The starting design is a 79-residue minibinder that lays two helices against a putative secreted protein (Por secretion system target) from Flavobacteriaceae. Every structure and binding outcome described here is computed rather than measured.

Target sequence, possibly a single domain: MEIMKSRLLILATIFLFNTHIAAQTIWNGPTTIFTKADNVDWTLEANQDRINSNVWITRANSKGIFNIAQETVYTGSGTSGNSPLDTEWAFGTTSNLGSLTFTTWAVAMDNSPSSKIGLDMVVHLISDDIYIDIKFLSWTSLAAGGGFSYQRSTDSGLSTNYFSINTFTISPNPNNSNIKLNLPAFATTISVKVYNVLGNEILSINGYQNPIDVFDWEKGIYLVQVSNLQQIQTKKFIKN

Starting binder: SEMERVAARMRELQRQRQQTSRAILALERQLDALGPAAGGPEGQRIQRRINALDARLIRLLNQFLVADRRYKALQAAAQ

Co-folded model of the target and the binder:
């Protein structure tokens, strides 16, 4: 049928045609803004900037920012301490990395985060070896509720579909034989589960396996759930 | 009993998922029947409805999985 072939062709063109290096050291993508309001529950995902799987920036009602993916509270006093864990910070931009001096966040802020508002900074995600332009936009001082905001660069923008579990796709869909899950290039903690409409789990994989043979699956809708340590995304697959 | 209530909830969620699944498949066939016109206003309207039903189906699955975990915990406690 022309219509079914047209829909299959549209789904097939969702495939990204690049060999984007997930381990690029500099994020040059569009700027995003993160805001944590005063007196909100910092343990909720909405009040955390989950930059990637290893670094989730937030702040309690007082003190500095910390990485809630790797620690539960800010650790530090004055200019000492290593929160946010797995990060180091410099003044400047990623265009001048070789000339920047990286320190802990506590040293960079020098007991005065509010005086650093509007200044260009770079954060280095140490384990991931990623450099990000960042600029603080607001800071609630003292124990007055712990609000803050900043803007930061994002991944290079070759396609957001590669770098977020929210962008995974299933192709071809609908299909009757073999399907492929299109996920970000690095996926060391991905789990895949497939449920039929009755709620039965018919597939469970740590990591992923491509292609997936669906030839013997009963016709109908399946819910393909992909998760990592921090996110779960579910998408519909139709077996025809 | 609580086990019976949870089991009844799970059966209700299953019926709703099946119902939602049939509605999605019917709309997918309607969209497919539009051919090249699927990108026009009628196709976009159908796609928005499909998107809403897809979200409903996912919510119903998640509610079922929560109930299933509760049911299994009650079973284990009864042993």
């Amino acid at each position: 049928m022309e219509i079914m072939k047209s829909r299959l062709l549209i789904l097939a063109t969702i495939f990204l045609f690049n060999t984007h290096i997930a381990a690029q050291t500099i994020w040059n993508g569009p700027t995003t803004i993160f805001t944590k309001a005063d007196n909100v529950d910092w343990t909720l995902e909405a009040n955390q900037d989950r930059i990637n799987s290893n670094v989730w920036i937030t702040r309690a009602n007082s003190k500095g920012i910390f990485n809630i993916a790797q620690e539960t509270v800010y650790t530090g006093s004055g200019t000492s301490g290593n929160s946010p864990l797995d990060t180091e910070w410099a003044f400047g931009t990623t265009s001048n990395l070789g000339s920047l001096t990286f320190t802990t966040w506590a040293v960079a802020m020098d007991n005065s985060p509010s005086s650093k508002i509007g200044l260009d900074m770079v954060v280095h995600l140490i384990s991931d070896d990623i450099y990000i332009d960042i600029k603080f936009l607001s800071w609630t001082s003292l124990a007055a509720g712990g609000g803050f905001s900043y803007q930061r660069s994002t991944d290079s923008g070759l396609s957001t579909n590669y770098f977020s579990i929210n962008t995974f796709t299933i192709s071809p869909n609908p299909n009757n034989s073999n399907i492929k899950l299109n996920l970000p290039a690095f996926a060391t903690t991905i789990s895949v589960k497939v449920y039929n409409v009755l709620g039965n789990e018919i597939l469970s994989i740590n990591g992923y396996q491509n292609p997936i043979d669906v030839f013997d699956w009963e016709k109908g809708i399946y819910l393909v759930q992909v998760s990592n340590l921090q996110q779960i995304q579910t998408k519909k697959f139709i077996k025809n | 009993s609580e086990m019976e209530r949870v089991a009844a909830r799970m059966r209700e969620l299953q019926r709703q998922r099946q119902q939602t699944s049939r509605a999605i498949l019917a709309l997918e066939r309607q969209l497919d029947a539009l051919g090249p016109a699927a990108g026009g206003p009628e196709g976009q309207r159908i796609q928005r409805r499909i998107n809403a039903l897809d979200a409903r189906l996912i919510r119903l699955l998640n509610q079922f999985l929560v109930a299933d975990r509760r049911y299994k915990a009650l079973q284990a406690a009864a042993q």

Helix 1 runs along the target's Val197, Leu198 and Ile221, while helix 2 covers Tyr195, Leu223 and Thr234. The binder's Glu28 and Asp54 form salt bridges with target Lys236. Each step changes the parent sequence, meaning the best design so far, and is judged against it.

The first step is Ile58→Asn + Leu65→Trp, replacing residues that rest on target Thr234 and Tyr195, respectively. The predicted binding verdict is strongly unfavorable. No reliable pose emerges. Lost hydrophobic contact at 58 or crowding by the large indole at 65 could be responsible.

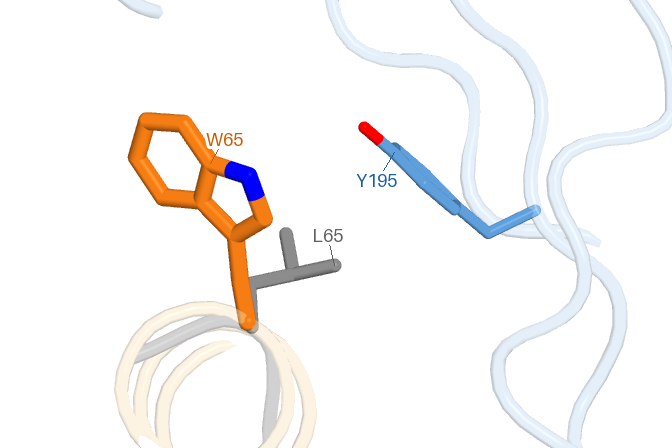
Leu65→Trp overlaid on the parent's pose near target Tyr195, with the old side chain gray, the new one orange and target residues blue. Only one of the repeated predictions is pictured each time, with dashes for its possible hydrogen bonds; the text counts only contacts that most of the models share.

In Gln14→Asp + Asp32→Ser, the glutamine lies against target Leu198 and the aspartate has no lasting contact. Introduced together, the changes compromise predicted affinity. The pose shifts, Asp14 only grazes Leu198, and Ser32 stays clear of the target. A short, charged side chain may be a poor neighbor for leucine.

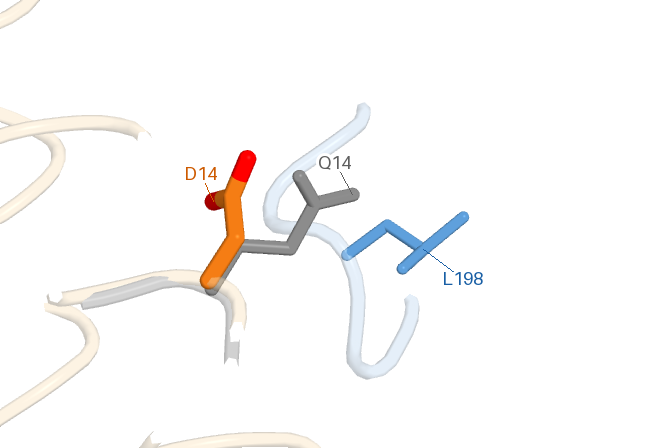
Gln14→Asp beside target Leu198.

Next comes Gln18→Ile + Arg59→Ile. Gln18 touches target Leu198, while Arg59 has no steady partner. The pair is predicted to benefit binding and is carried forward. In a shifted pose, Ile18 keeps the Leu198 contact and Ile59 meets the target's Thr43 and Ile68. Binder Asn62 now touches Trp56 and hydrogen-bonds to the Ser53 backbone, and binder Gln63 bonds to the Ile68 backbone. Added nonpolar surface plausibly helps helix 2 engage these loops, though neither change is isolated.

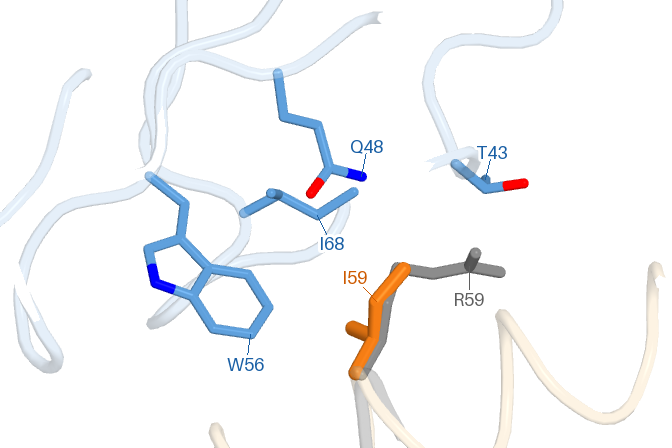
Arg59→Ile, with the earlier binder overlaid on the new pose, near target Thr43, Trp56 and Ile68.

Leu25→Met + Leu65→His replaces one leucine touching target Ile221 and Ile238 and another touching Tyr195. Here the computed verdict is strongly unfavorable. Both replacements keep their partners, and although binder Phe64 leaves target Gly199, the contacts hardly explain so large a drop. Both steps that remove Leu65 fare badly, suggesting that its aliphatic shape matters, but each includes another change.

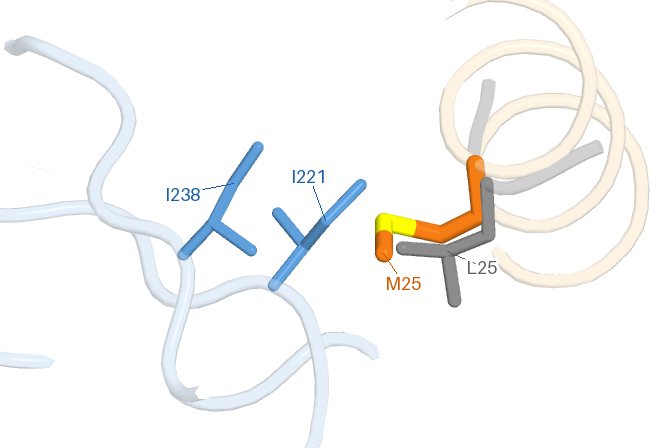
Leu25→Met beside target Ile221 and Ile238.

In Met10→Lys + Asn62→Gln, the methionine has no regular contact, while the asparagine engages target Trp56 and the Ser53 backbone. Predicted affinity improves, and both changes join the parent sequence. Lys10 remains free. Gln62 retains the old contacts, touches target Ala69 and hydrogen-bonds to Gln225, probably thanks to its extra methylene. Elsewhere, binder Val66 meets Ala69, while binder Gln63 and Arg69 form hydrogen bonds to Thr72 and the Ser53 backbone, respectively.

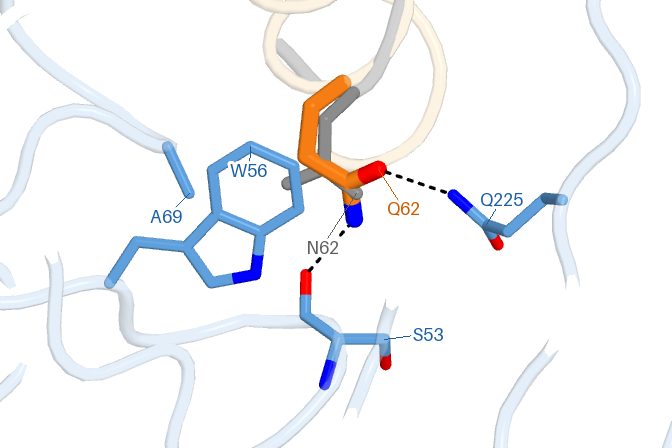
Asn62→Gln among target Ser53, Trp56, Ala69 and Gln225.

Arg17→Met removes a side chain that hydrogen-bonds to the backbone of target Val197 and Leu198. This change is predicted to be beneficial and is retained. Met17 merely brushes Val197, Leu198 and Gly199, while binder Gln14 loses its packing against Leu198 and Gln63 its bond to Thr72. The contacts do not explain the gain, though an uncharged residue may be easier to accommodate beside this hydrophobic loop.

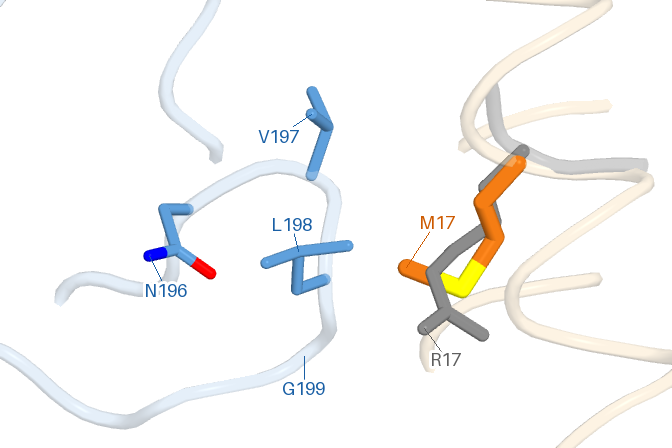
Arg17→Met beside target Val197, Leu198 and Gly199.

Met17→Lys + Val66→Ala alters that lightly engaged methionine and a valine contacting target Ala69 and Gln70. The predicted verdict is unfavorable. Lys17 lies against Val197 and Leu198, and the Gln14 and Gln63 contacts return. However, Ala66 reaches only Gln70, and binder Arg69 loses a hydrogen bond to Ser53. Either the restored charge at 17 or the reduced bulk at 66 could account for the decline.

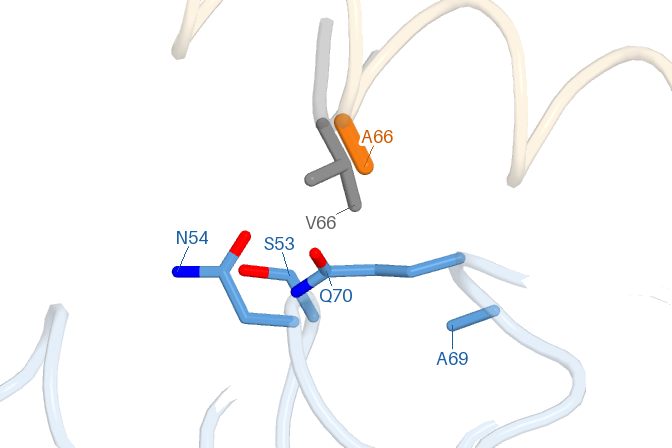
Val66→Ala near target Ser53, Ala69 and Gln70.

In Ser21→Ala + Ile59→Arg, the serine touches target Val197 and the isoleucine touches Thr43 and Ile68. The resulting affinity is expected to be weaker. Ala21 preserves its contact, but Arg59 scarcely reaches Ile68. Binder Ile58 leaves Trp56, and Gln63 lets go of target Ile68 and Ala69. This fits the idea that a hydrophobic residue at 59 steadies helix 2 against the loops, although Ala21 may also contribute.

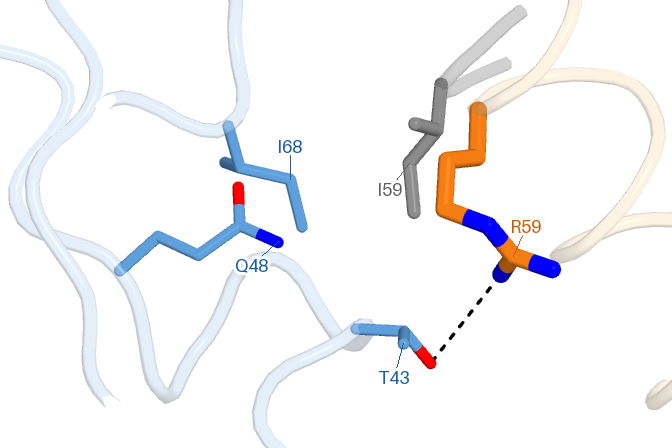
Ile59→Arg near target Thr43, Gln48 and Ile68.

Ala55→Val enlarges a residue in faint contact with target Thr43 and Leu44. It is predicted to be neutral for binding and is not adopted. Val55 settles against Thr43 while binder Ile58 loses Trp56, so one contact may simply replace another.

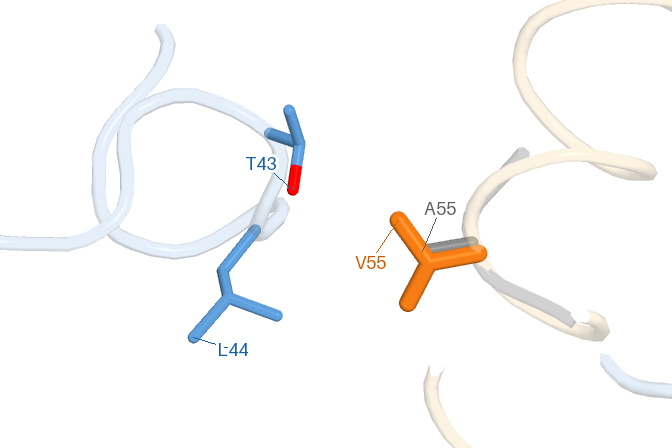
Ala55→Val beside target Thr43 and Leu44.

Ile58→Arg replaces a side chain touching target Trp56 and Thr234. For this change, the modelled verdict is unfavorable. Arg58 keeps Thr234 and hydrogen-bonds to its backbone, but no longer touches Trp56. Because that contact disappears harmlessly with Val55, the likelier cost is placing a charged group in a site suited to a hydrophobic one. The earlier Asn58 result is consistent with this preference.

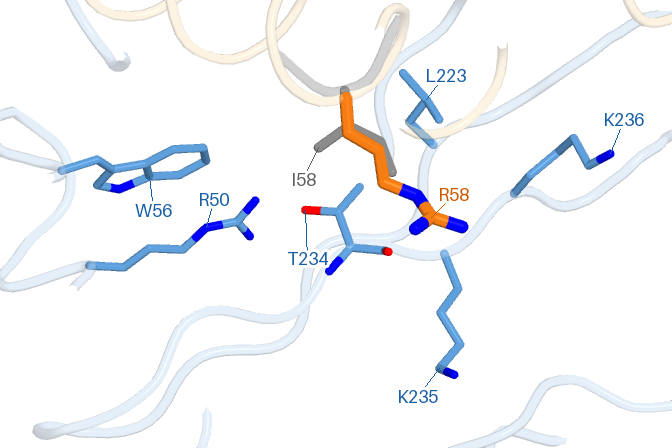
Ile58→Arg among target Arg50, Trp56, Thr234 and Lys236.

In Arg9→Gln + Ala76→Ser, the arginine just skims target Gln70 and the alanine has no stable partner. Predicted affinity is conserved, and the parent sequence stands. Gln9 makes no lasting contact and Ser76 only brushes target His20, suggesting that both positions are peripheral.

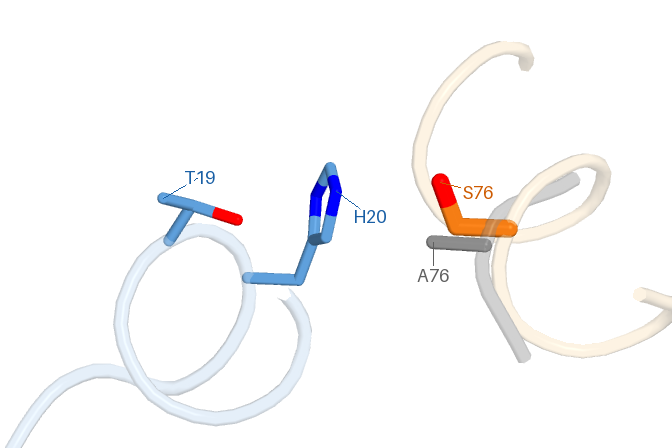
Ala76→Ser near target Thr19 and His20.

Ile18→Leu exchanges the residue against target Leu198 for its isomer. The change is computed to be neutral and is not kept. Leu18 touches Val197 as well as Leu198, so this site appears to accept either branching pattern.

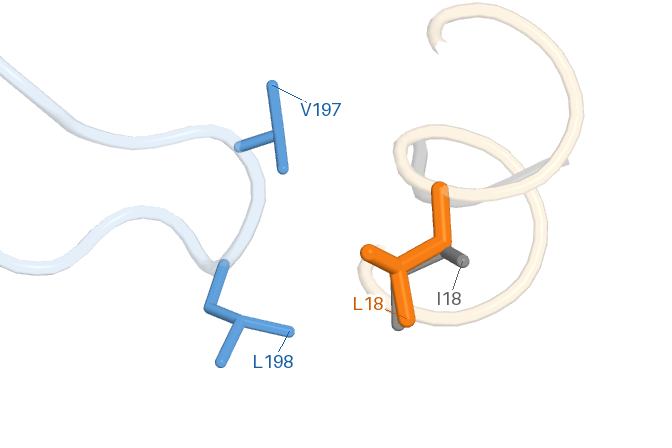
Ile18→Leu beside target Val197 and Leu198.

Leu61→Glu + Gln62→Leu alters adjacent residues. Leu61 sits against target Tyr195 and Leu223, while Gln62 engages Ser53, Trp56, Ala69 and Gln225. The predicted verdict is strongly unfavorable. The binder adopts a different pose, in which Glu61 hydrogen-bonds to the target's Ser62 and the binder's Leu62 has no steady partner. The original site probably cannot tolerate a carboxylate in its hydrophobic patch combined with the loss of the glutamine's hydrogen bonds.

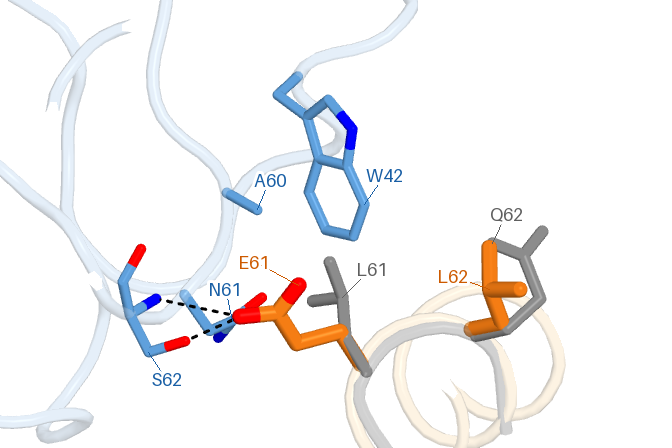
Leu61→Glu + Gln62→Leu, with the earlier binder overlaid on the new pose, near target Trp42, Asn61 and Ser62.

Leu57→Ile reshapes a side chain resting against target Leu223. Modelled affinity is essentially unchanged, so Leu57 stays. Ile57 maintains the contact, although binder Ile58 again leaves Trp56. Similar size and hydrophobicity seem sufficient here.

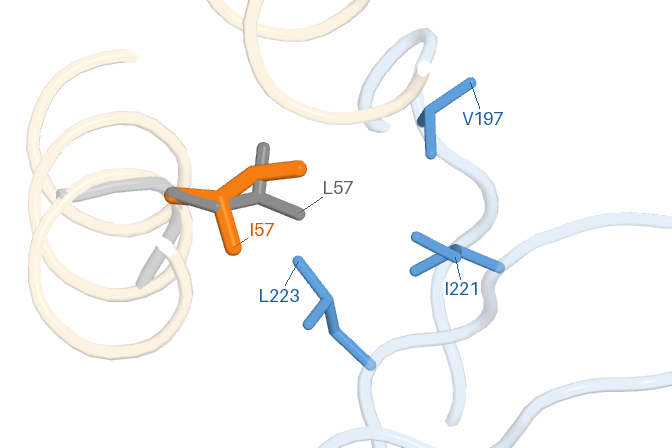
Leu57→Ile near target Val197, Ile221 and Leu223.

In Ile24→Val + Asp68→Ser, the isoleucine contacts target Ile221, while the aspartate has no consistent partner. The pair is predicted to be neutral and is not carried forward. Val24 touches Ile221 and Lys236, and Ser68 remains off the interface. A slightly smaller aliphatic residue apparently suffices at 24.

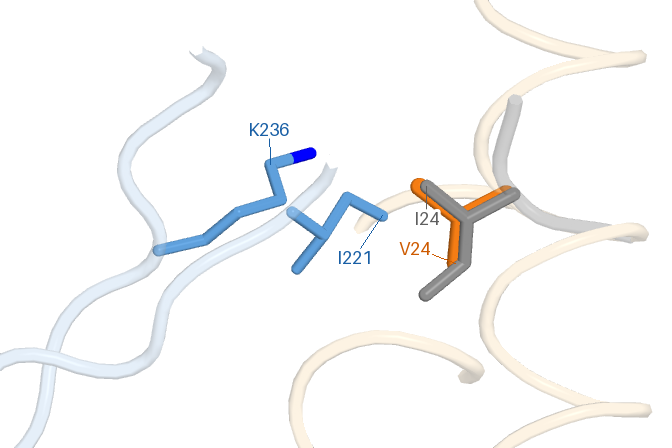
Ile24→Val beside target Ile221 and Lys236.

The best design overall carries Met10→Lys + Arg17→Met + Gln18→Ile + Arg59→Ile + Asn62→Gln. It is predicted to bind far better than the starting design, with a confidently modelled interface.

Final binder: SEMERVAARKRELQRQMIQTSRAILALERQLDALGPAAGGPEGQRIQRRINALDARLIILLQQFLVADRRYKALQAAAQ

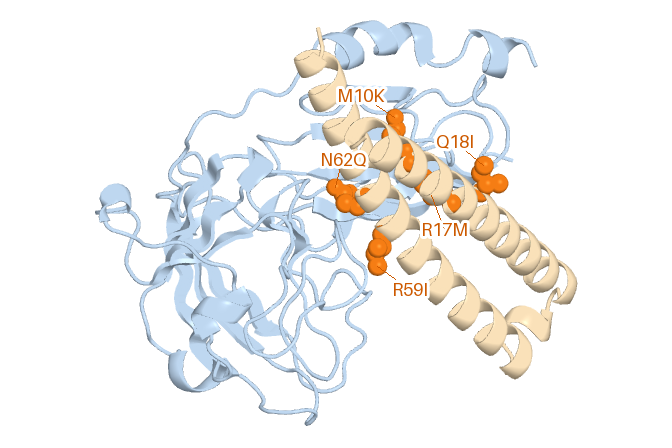
The final complex, with the target pale blue, the binder pale orange and side chains that differ from the start shown as orange spheres.

The predictions favor a binder that covers the target's hydrophobic surface with aliphatic side chains. On helix 2, these are Leu or Ile at 57 against Leu223, Ile58 against Trp56 and Thr234, and Leu61 and Leu65 against Tyr195. On helix 1, they are Ile or Leu at 18 against Leu198, with Ile or Val at 24 and Leu25 against Ile221. Binder Ile59 and Val66 extend this coverage to the target loops bearing Thr43, Ile68 and Ala69, and Met is preferred to Arg at 17.

The favored polar residues have specific partners. Binder Gln62 bridges the Ser53 backbone and Gln225, Gln63 and Gln14 bond to the backbones of Ile68 and Leu198, respectively, and Arg69 engages Ser53 and Asn54. The binder's Glu28 and Asp54 pair with Lys236, although neither is varied here.

The predictions argue against arginine at binder positions 17 and 58, even where it forms hydrogen bonds. On the weaker evidence of paired changes, they also disfavor charge at 14, 59 and 61, a polar residue at 58, Met at 25, Leu at 62, aromatic rings at 65 and a smaller residue at 66.